# Side-chain edits in a nanobody designed against LolA

The starting design was a nanobody (VHH) with no reliably placed pose on its target, the bacterial cell envelope biogenesis protein LolA. The structures and binding effects described here, however believable, were all computed and never measured.

Target sequence: MKHLYILLLSFSLSFASFDKIDSFDASFTQSVTDDKGKTLTYKGHISASKPQNALWSYKEPIQKDVFINSHQVIIVEPEIEQVIIRSIGSSLDFFNMIKNAKEIKKGTYEANFENKIFTITTSEEIIESISYIDEFENRVKIVFESQVQNKDINQEIFIPKYPLDFDIIRD

Starting nanobody: EVQLVESGGGLVQAGGSLGLSCSASGLTFSNHEMGWYRQAPGKQREFVARISSRGRTVYADTVKGRFTISRDNAKNTVYLQMNSLKPEDTAVYYCSSYSGRYPNYWGQGTLVTVSS

A model of the two together, with the target as the first chain:
Amino acid sequence: MKHLYILLLSFSLSFASFDKIDSFDASFTQSVTDDKGKTLTYKGHISASKPQNALWSYKEPIQKDVFINSHQVIIVEPEIEQVIIRSIGSSLDFFNMIKNAKEIKKGTYEANFENKIFTITTSEEIIESISYIDEFENRVKIVFESQVQNKDINQEIFIPKYPLDFDIIRD
Amino acid sequence: EVQLVESGGGLVQAGGSLGLSCSASGLTFSNHEMGWYRQAPGKQREFVARISSRGRTVYADTVKGRFTISRDNAKNTVYLQMNSLKPEDTAVYYCSSYSGRYPNYWGQGTLVTVSS
């Protein structure tokens, strides 16, 4: 028991891996800074569950729900009664941002997915932030609060629901 | 290259009106949600108005009833008509275009100054 405990602690310290995160639930603050240095800040909530389900619920300044799965991204914008359905390849799910992350210094990791580099900061296995440069050269930083890892998440939250009279736009 | 170019900013007295326009190029305009944001000195950029590709509109509470967003897809142009202007409407106004979770393209901004 003592050797197993020491091994688990050493494994946690010497090989930090986000592979043990099967679900992720947190509030977020997202800053998006364009190439002219102009920044817009968004607040919301993320729920994510393996294998590849994520819901980014934006609350401020604009309400929208972004559903991501292995096949598509669905963006529901209730205030303008619009749904955008987009094929995968233009969006990232949460788990791809942290997959195969490599510690580059204490509490800082880098991950690479589809030619994007994600910088992840941590404190005691809590993911504090994820940052990257998107395909439009915006600097994106996402800071998490009130994080809960590996709780049971009702999978029905990942199913988009919206009134039938919403305008549907396929990209 | 996507370009958004705002025009129409200037100095106006409180209670007055001003119309802004934003010309877009390098994108399929009829498929894009368009928006207006503003940034006052020392403040964060804030939402003003947005318009869906099919013409549905949303406004910030602070401008609702005074501002009107519209679009002309044939001219690749989005407009912001600002009426009953107040000194607190003083800001640089930015046109934006959406293709994802957040605005992806921005114009250079146009300054609106409302004198009391």
């Amino acid at each position: 028991m003592k050797h197993l405990y020491i091994l688990l602690l050493s494994f946690s310290l010497s090989f930090a891996s986000f592979d043990k995160i099967d679900s992720f639930d947190a509030s977020f603050t997202q800053s998006v800074t364009d190439d002219k240095g102009k920044t817009l800040t968004y607040k919301g909530h993320i729920s994510a569950s393996k294998p590849q389900n994520a819901l980014w619920s934006y609350k401020e300044p604009i309400q929208k729900d972004v559903f991501i799965n292995s096949h598509q991204v669905i963006i529901v914008e209730p205030e303008i009664e619009q749904v955008i359905i987009r094929s995968i390849g233009s969006s990232l799910d949460f788990f791809n941002m942290i997959k195969n992350a490599k510690e580059i210094k204490k509490g800082t990791y880098e991950a690479n997915f589809e030619n994007k580099i994600f910088t992840i900061t941590t404190s005691e296995e809590i993911i504090e932030s994820i940052s990257y440069i998107d395909e439009f050269e915006n600097r994106v930083k996402i800071v998490f609060e009130s994080q809960v890892q590996n709780k049971d998440i009702n999978q029905e939250i990942f199913i988009p629901k919206y009134p039938l009279d919403f305008d549907i736009i396929r990209d | 290259e996507v370009q958004l170019v705002e025009s129409g900013g200037g100095l106006v007295q409180a209670g007055g009106s001003l119309g802004l326009s934003c010309s877009a190029s390098g994108l399929t305009f009829s498929n894009h949600e368009m928006g207006w944001y503003r940034q006052a000195p020392g403040k964060q950029r804030e939402f003003v108005a947005r318009i869906s590709s099919r013409g549905r509109t949303v406004y910030a509470d602070t401008v609702k009833g005074r501002f009107t967003i519209s679009r002309d897809n044939a001219k690749n142009t989005v407009y912001l008509q600002m009426n009953s202007l107040k000194p607190e409407d003083t800001a640089v106004y930015y046109c934006s275009s959406y293709s994802g979770r957040y605005p992806n393209y921005w114009g250079q901004g146009t300054l609106v100054t409302v004198s009391s």

Residues were numbered sequentially along each chain, without an antibody numbering scheme. Each candidate was made from, and compared with, the best design so far, called the baseline.

## 1. Position 100

Leucine in place of Gly100, in the nanobody's CDR3, ranked worse. Neither version settled on the target, so contacts could not explain the decline.

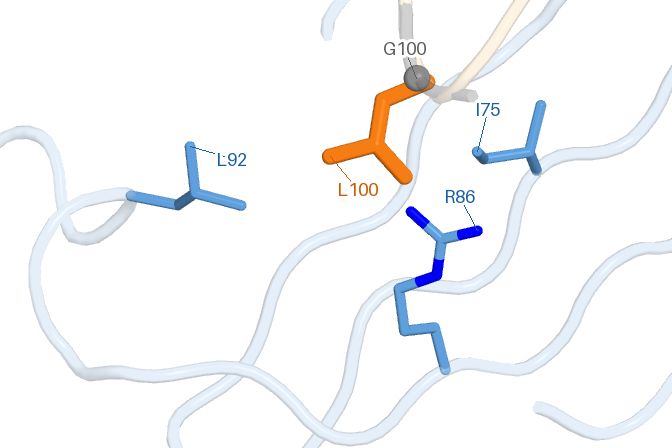
Leucine in place of Gly100 with target Ile75, Arg86 and Leu92 (old side chain gray, new orange, target blue). In every panel, a dashed line is a polar contact in that particular model; the description keeps to bonds found in a majority of the models.

## 2. Position 102

Serine in place of Tyr102, also in CDR3, was predicted to be damaging. The pose remained uncertain, though the lost aromatic ring may have offered useful packing surface.

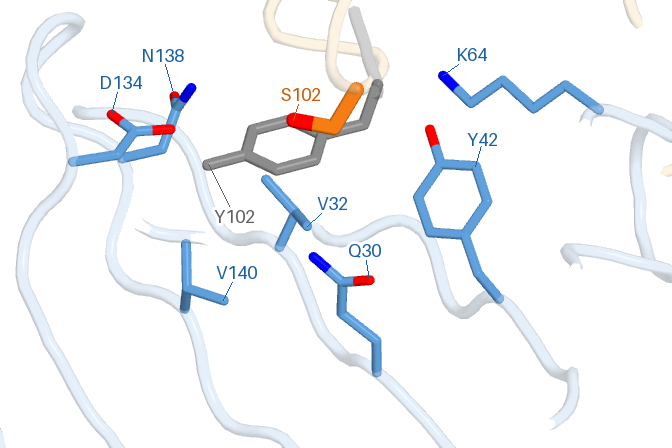
Serine in place of Tyr102, with target residues including Gln30, Val32 and Tyr42.

## 3. Position 98

With phenylalanine in place of Tyr98 in CDR3, the ranking hardly moved. Removing the hydroxyl left the pose unresolved, and the starting design remained the baseline.

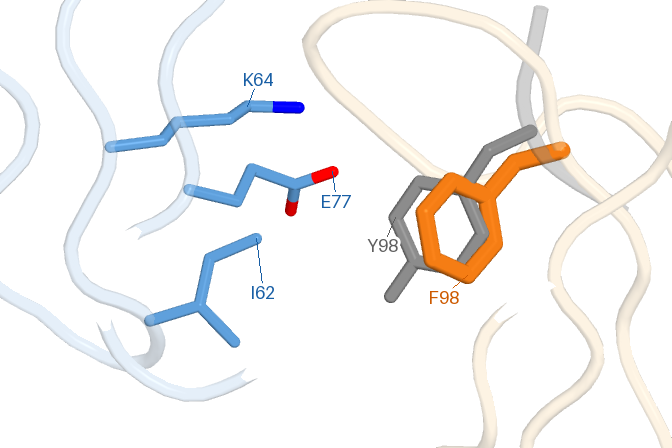
Phenylalanine in place of Tyr98, with target Ile62, Lys64 and Glu77.

## 4. Position 105

Glutamate in place of Tyr105 ranked worse. It exchanged a CDR3 aromatic ring for a negative charge, but no dependable pose showed why that mattered.

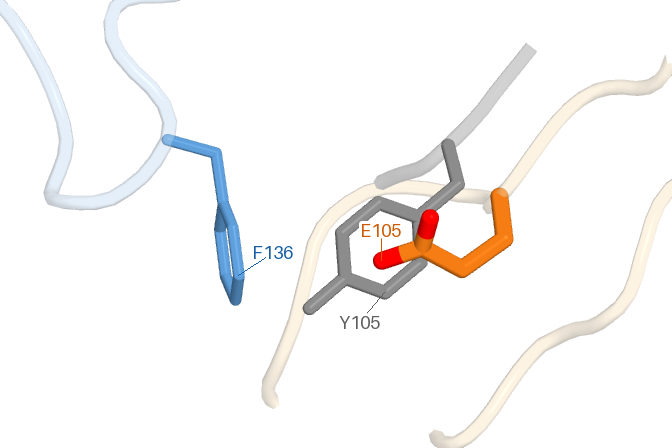
Glutamate in place of Tyr105, with target Phe136.

## 5. Position 101

Tryptophan in place of Arg101 in CDR3 was predicted to be tolerated, without benefit. The bulky ring did not settle the pose and was not kept.

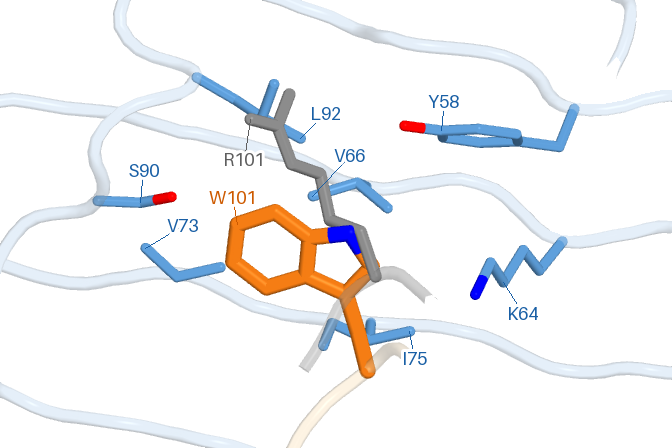
Tryptophan in place of Arg101, with target residues including Val66, Ile75 and Leu92.

## 6. Position 33

Aspartate in place of Glu33, in CDR1, ranked better and became the baseline. A defined pose emerged, in which Asp33 hydrogen-bonded to the target's Gln82 while lying close to its similarly charged Glu77. The shorter side chain may have fitted this acidic neighbourhood more easily.

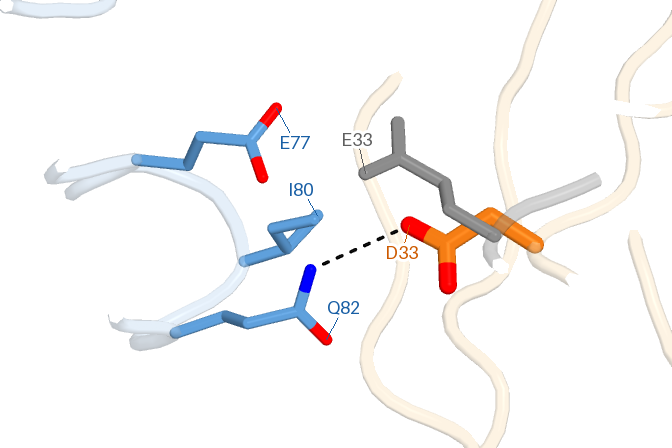
Aspartate in place of Glu33, with target Glu77, Ile80 and Gln82.

## 7. Position 52

Threonine in place of Ser52, in CDR2, was predicted to be damaging. The serine had only grazed the target's Ile80 and Gln82, yet with threonine the pose became uncertain again. There may have been little room for a branched side chain.

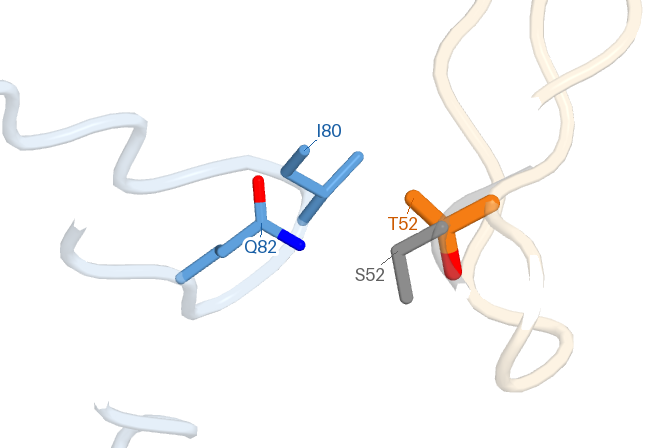
Threonine in place of Ser52, with target Ile80 and Gln82.

## 8. Positions 50 and 58

Tyrosine in place of Arg50 and isoleucine in place of Val58, both in CDR2, together ranked worse. Arg50 had formed a salt bridge with target Glu77, whereas Tyr50 lay against target Ile80 and hydrogen-bonded to Gln82. Ile58 kept the valine's contact with target Ile80 but exchanged Ile62 and Glu79 for Glu81.

The whole nanobody shifted. Its Gln44 and Phe47 found new partners, while its Tyr37 and Arg45 left the target's Leu40 and Lys38, respectively. Losing the salt bridge plausibly contributed, but the edits were not separated.

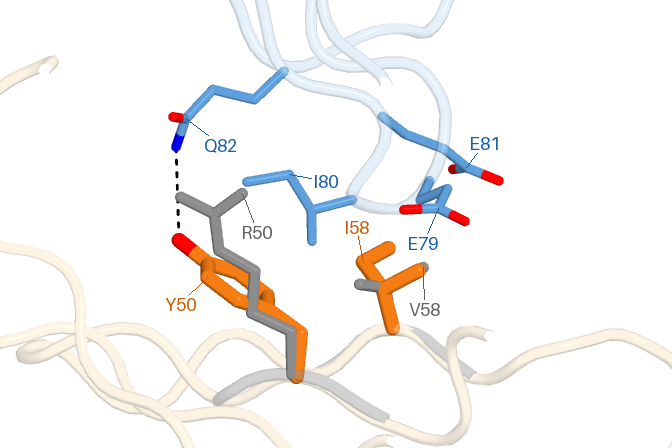
Tyrosine in place of Arg50 and isoleucine in place of Val58, with target Glu79, Ile80, Glu81 and Gln82 and the old binder overlaid on the new pose.

## 9. Position 101

Leucine in place of Arg101 ranked far better and was carried forward. Both residues made a backbone hydrogen bond with target Lys64 and touched Leu92, but leucine rested on target Ile75 where arginine had met Val66. The nanobody's Tyr102 also gave up a hydrogen bond to target Asp134 and gained one, with packing, at Gln30.

A compact aliphatic side chain probably suited this hydrophobic patch better than a charged one. Tryptophan had brought no gain, perhaps because of its bulk, although it was tried before a pose had emerged.

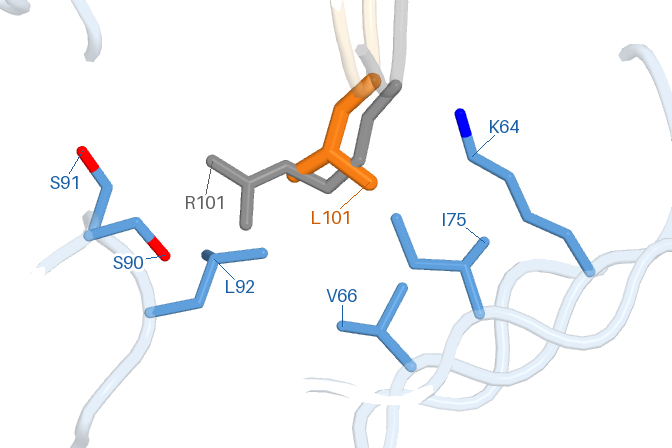
Leucine in place of Arg101, with target residues including Lys64, Val66, Ile75 and Leu92.

## 10. Position 99

Alanine in place of Ser99, in CDR3, left the ranking essentially unchanged. Both small residues sat against target Phe136, suggesting that the hydroxyl contributed little. Serine was retained.

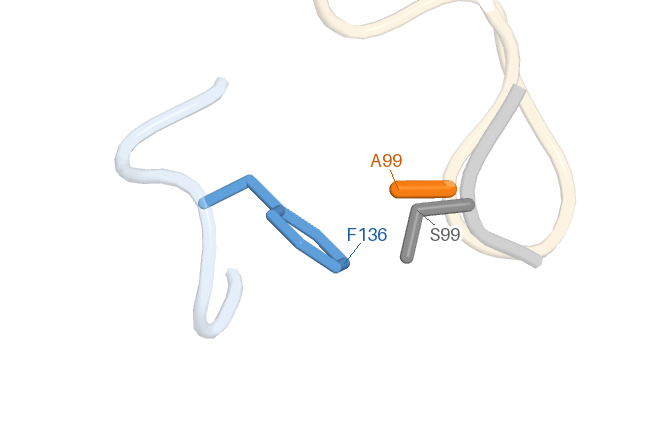
Alanine in place of Ser99, with target Phe136.

## 11. Positions 53 and 56

Arginine in place of Ser53, combined with lysine in place of Arg56, was predicted to be advantageous, and both CDR2 edits entered the baseline. Ser53 had only brushed target Gln82 and Ile169, whereas Arg53 lay against Ile169, a contact that the nanobody's Arg54 relinquished. Lys56 preserved the packing on target Ile80 and the salt bridge to Glu81, but lost the packing on Glu81 and the bridge to Asp167. The nanobody's Ser52 now also rested on Ile80.

Improved packing may have outweighed the lost bridge, though neither edit could be credited alone.

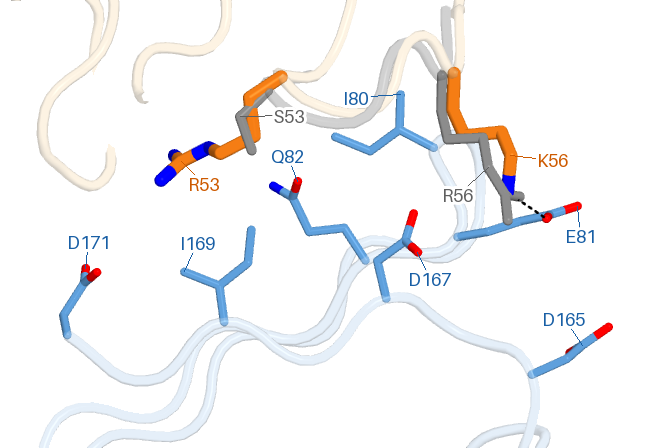
Arginine in place of Ser53 and lysine in place of Arg56, with target residues including Ile80, Glu81, Asp167 and Ile169.

## 12. Position 52

On this baseline, threonine in place of Ser52 again ranked worse. Both residues contacted target Ile80, and the nanobody's Asp33 was no longer close to the like charge of target Glu77. These contacts did not explain the decline, though its recurrence suggested that the added methyl fitted poorly.

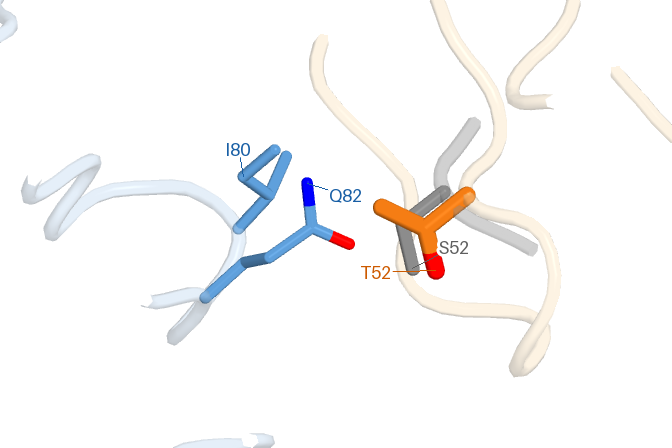
Threonine in place of Ser52, with target Ile80 and Gln82.

## 13. Positions 52 and 53

The candidate with tyrosine in place of Ser52 and lysine in place of Arg53 ranked far worse. Tyr52 still touched target Ile80 and added packing and a hydrogen bond at Glu77, while Lys53 made no lasting contact and left target Ile169 to the nanobody's Arg54.

The nanobody's Arg50 lost its salt bridge to target Glu77, and its Asp33 lost the hydrogen bond to target Gln82. New links, including a salt bridge from its own Lys64 to target Glu79, did not compensate. The large ring may have displaced this polar network, but the lysine could also have contributed.

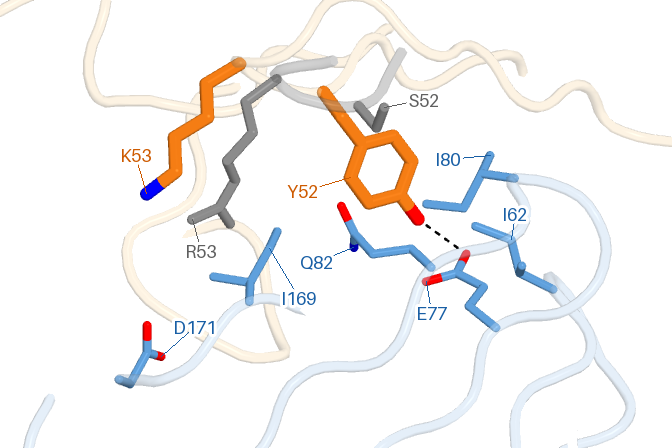
Tyrosine in place of Ser52 and lysine in place of Arg53, with target residues including Glu77, Ile80, Gln82 and Ile169.

## 14. Position 53

Valine in place of Arg53 was predicted to be damaging. Like the original serine, it only skimmed target Gln82 and Ile169, where arginine had packed on the latter. Arginine's reach probably mattered, and perhaps its charge near the target's acidic C-terminus. Length alone seemed insufficient, since lysine had missed Ile169, albeit beside another edit.

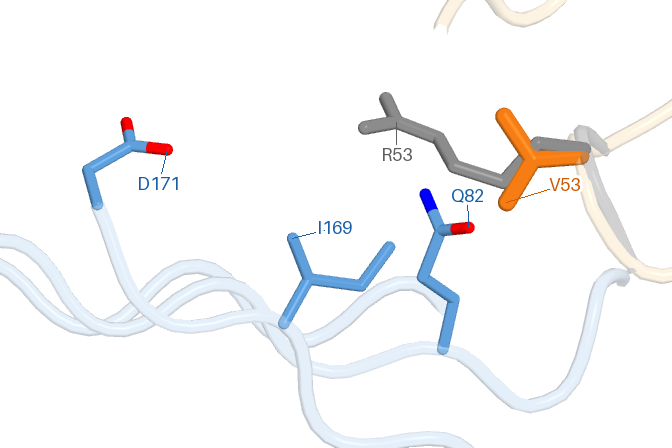
Valine in place of Arg53, with target Gln82, Ile169 and Asp171.

## 15. Position 33

Leucine in place of Asp33 ranked about the same and was not adopted. It traded the hydrogen bond to target Gln82, and the like-charge approach to Glu77, for packing on Ile80. The nanobody's Arg53 gained a salt bridge to target Asp167 and its Arg54 a hydrogen bond to the backbone of target Asp165, while its Val58 left target Ile62. Gains and losses apparently balanced, so an acid did not seem essential here.

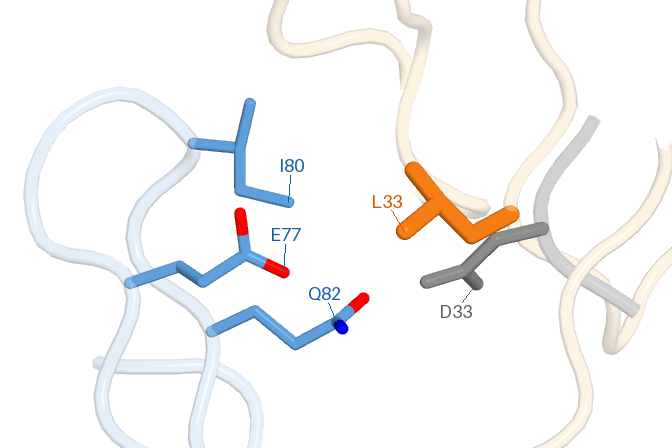
Leucine in place of Asp33, with target Glu77, Ile80 and Gln82.

## 16. Position 102

Phenylalanine in place of Tyr102 was predicted to be tolerated, leaving the baseline unchanged. The ring still lay on target Gln30 and Tyr42, met Tyr58 instead of Val32, and lost the hydrogen bond to Gln30. The nanobody's Arg50 also came near the like charge of target Lys64. Given the earlier decline with serine, the ring appeared more important than the hydroxyl.

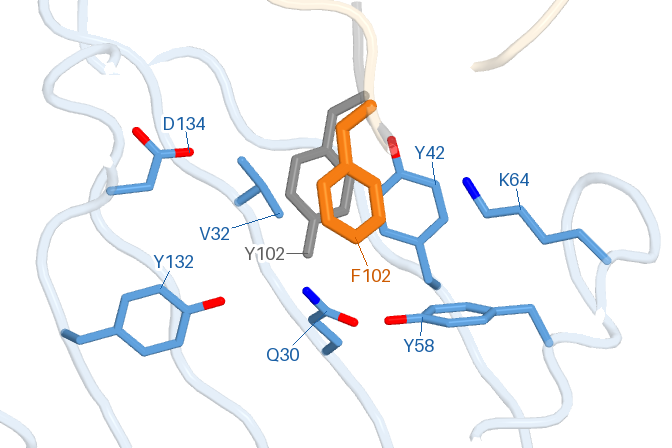
Phenylalanine in place of Tyr102, with target residues including Gln30, Val32, Tyr42 and Tyr58.

## The resulting design and the target's preferences

The best design carried Asp33, Arg53, Lys56 and Leu101. It ranked far better than the start, and its interface was predicted with confidence.

Final nanobody: EVQLVESGGGLVQAGGSLGLSCSASGLTFSNHDMGWYRQAPGKQREFVARISRRGKTVYADTVKGRFTISRDNAKNTVYLQMNSLKPEDTAVYYCSSYSGLYPNYWGQGTLVTVSS

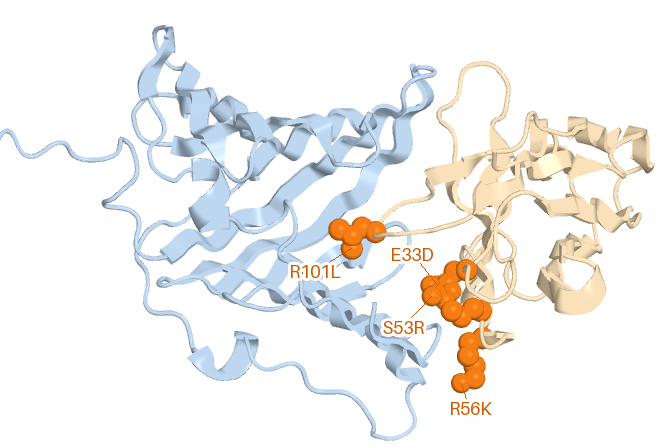
The final complex, with the target pale blue, the nanobody pale orange and side chains differing from the start as orange spheres.

In CDR3, the predictions favored a medium-sized aliphatic residue at 101, resting on target Val66, Ile75 and Leu92, and an aromatic ring at 102 against target Gln30 and Tyr42. The nanobody's Tyr37, Arg45, Pro103 and Trp106 gathered around target Leu40, its Phe47 covered Pro61 and Ile62, and its Asn104 met Phe136, though none of these positions was varied.

In CDR2, the favored design set positive charges against the target's acids, pairing Arg50 with Glu77, Arg54 with Asp167 and Lys56 with Glu81. Arg53 reached target Ile169, while Ser52 and Val58 rested on target Ile80. In CDR1, aspartate and leucine served about equally at 33.

The predictions argued against glutamate at nanobody position 33, enlarging Ser52, shortening Arg53 and removing the ring at 102. Both candidates that broke the salt bridge between Arg50 and target Glu77 ranked worse, though each carried paired edits. Leucine at 100 and glutamate at 105 were also disfavored, but were tried only before the nanobody had a defined pose.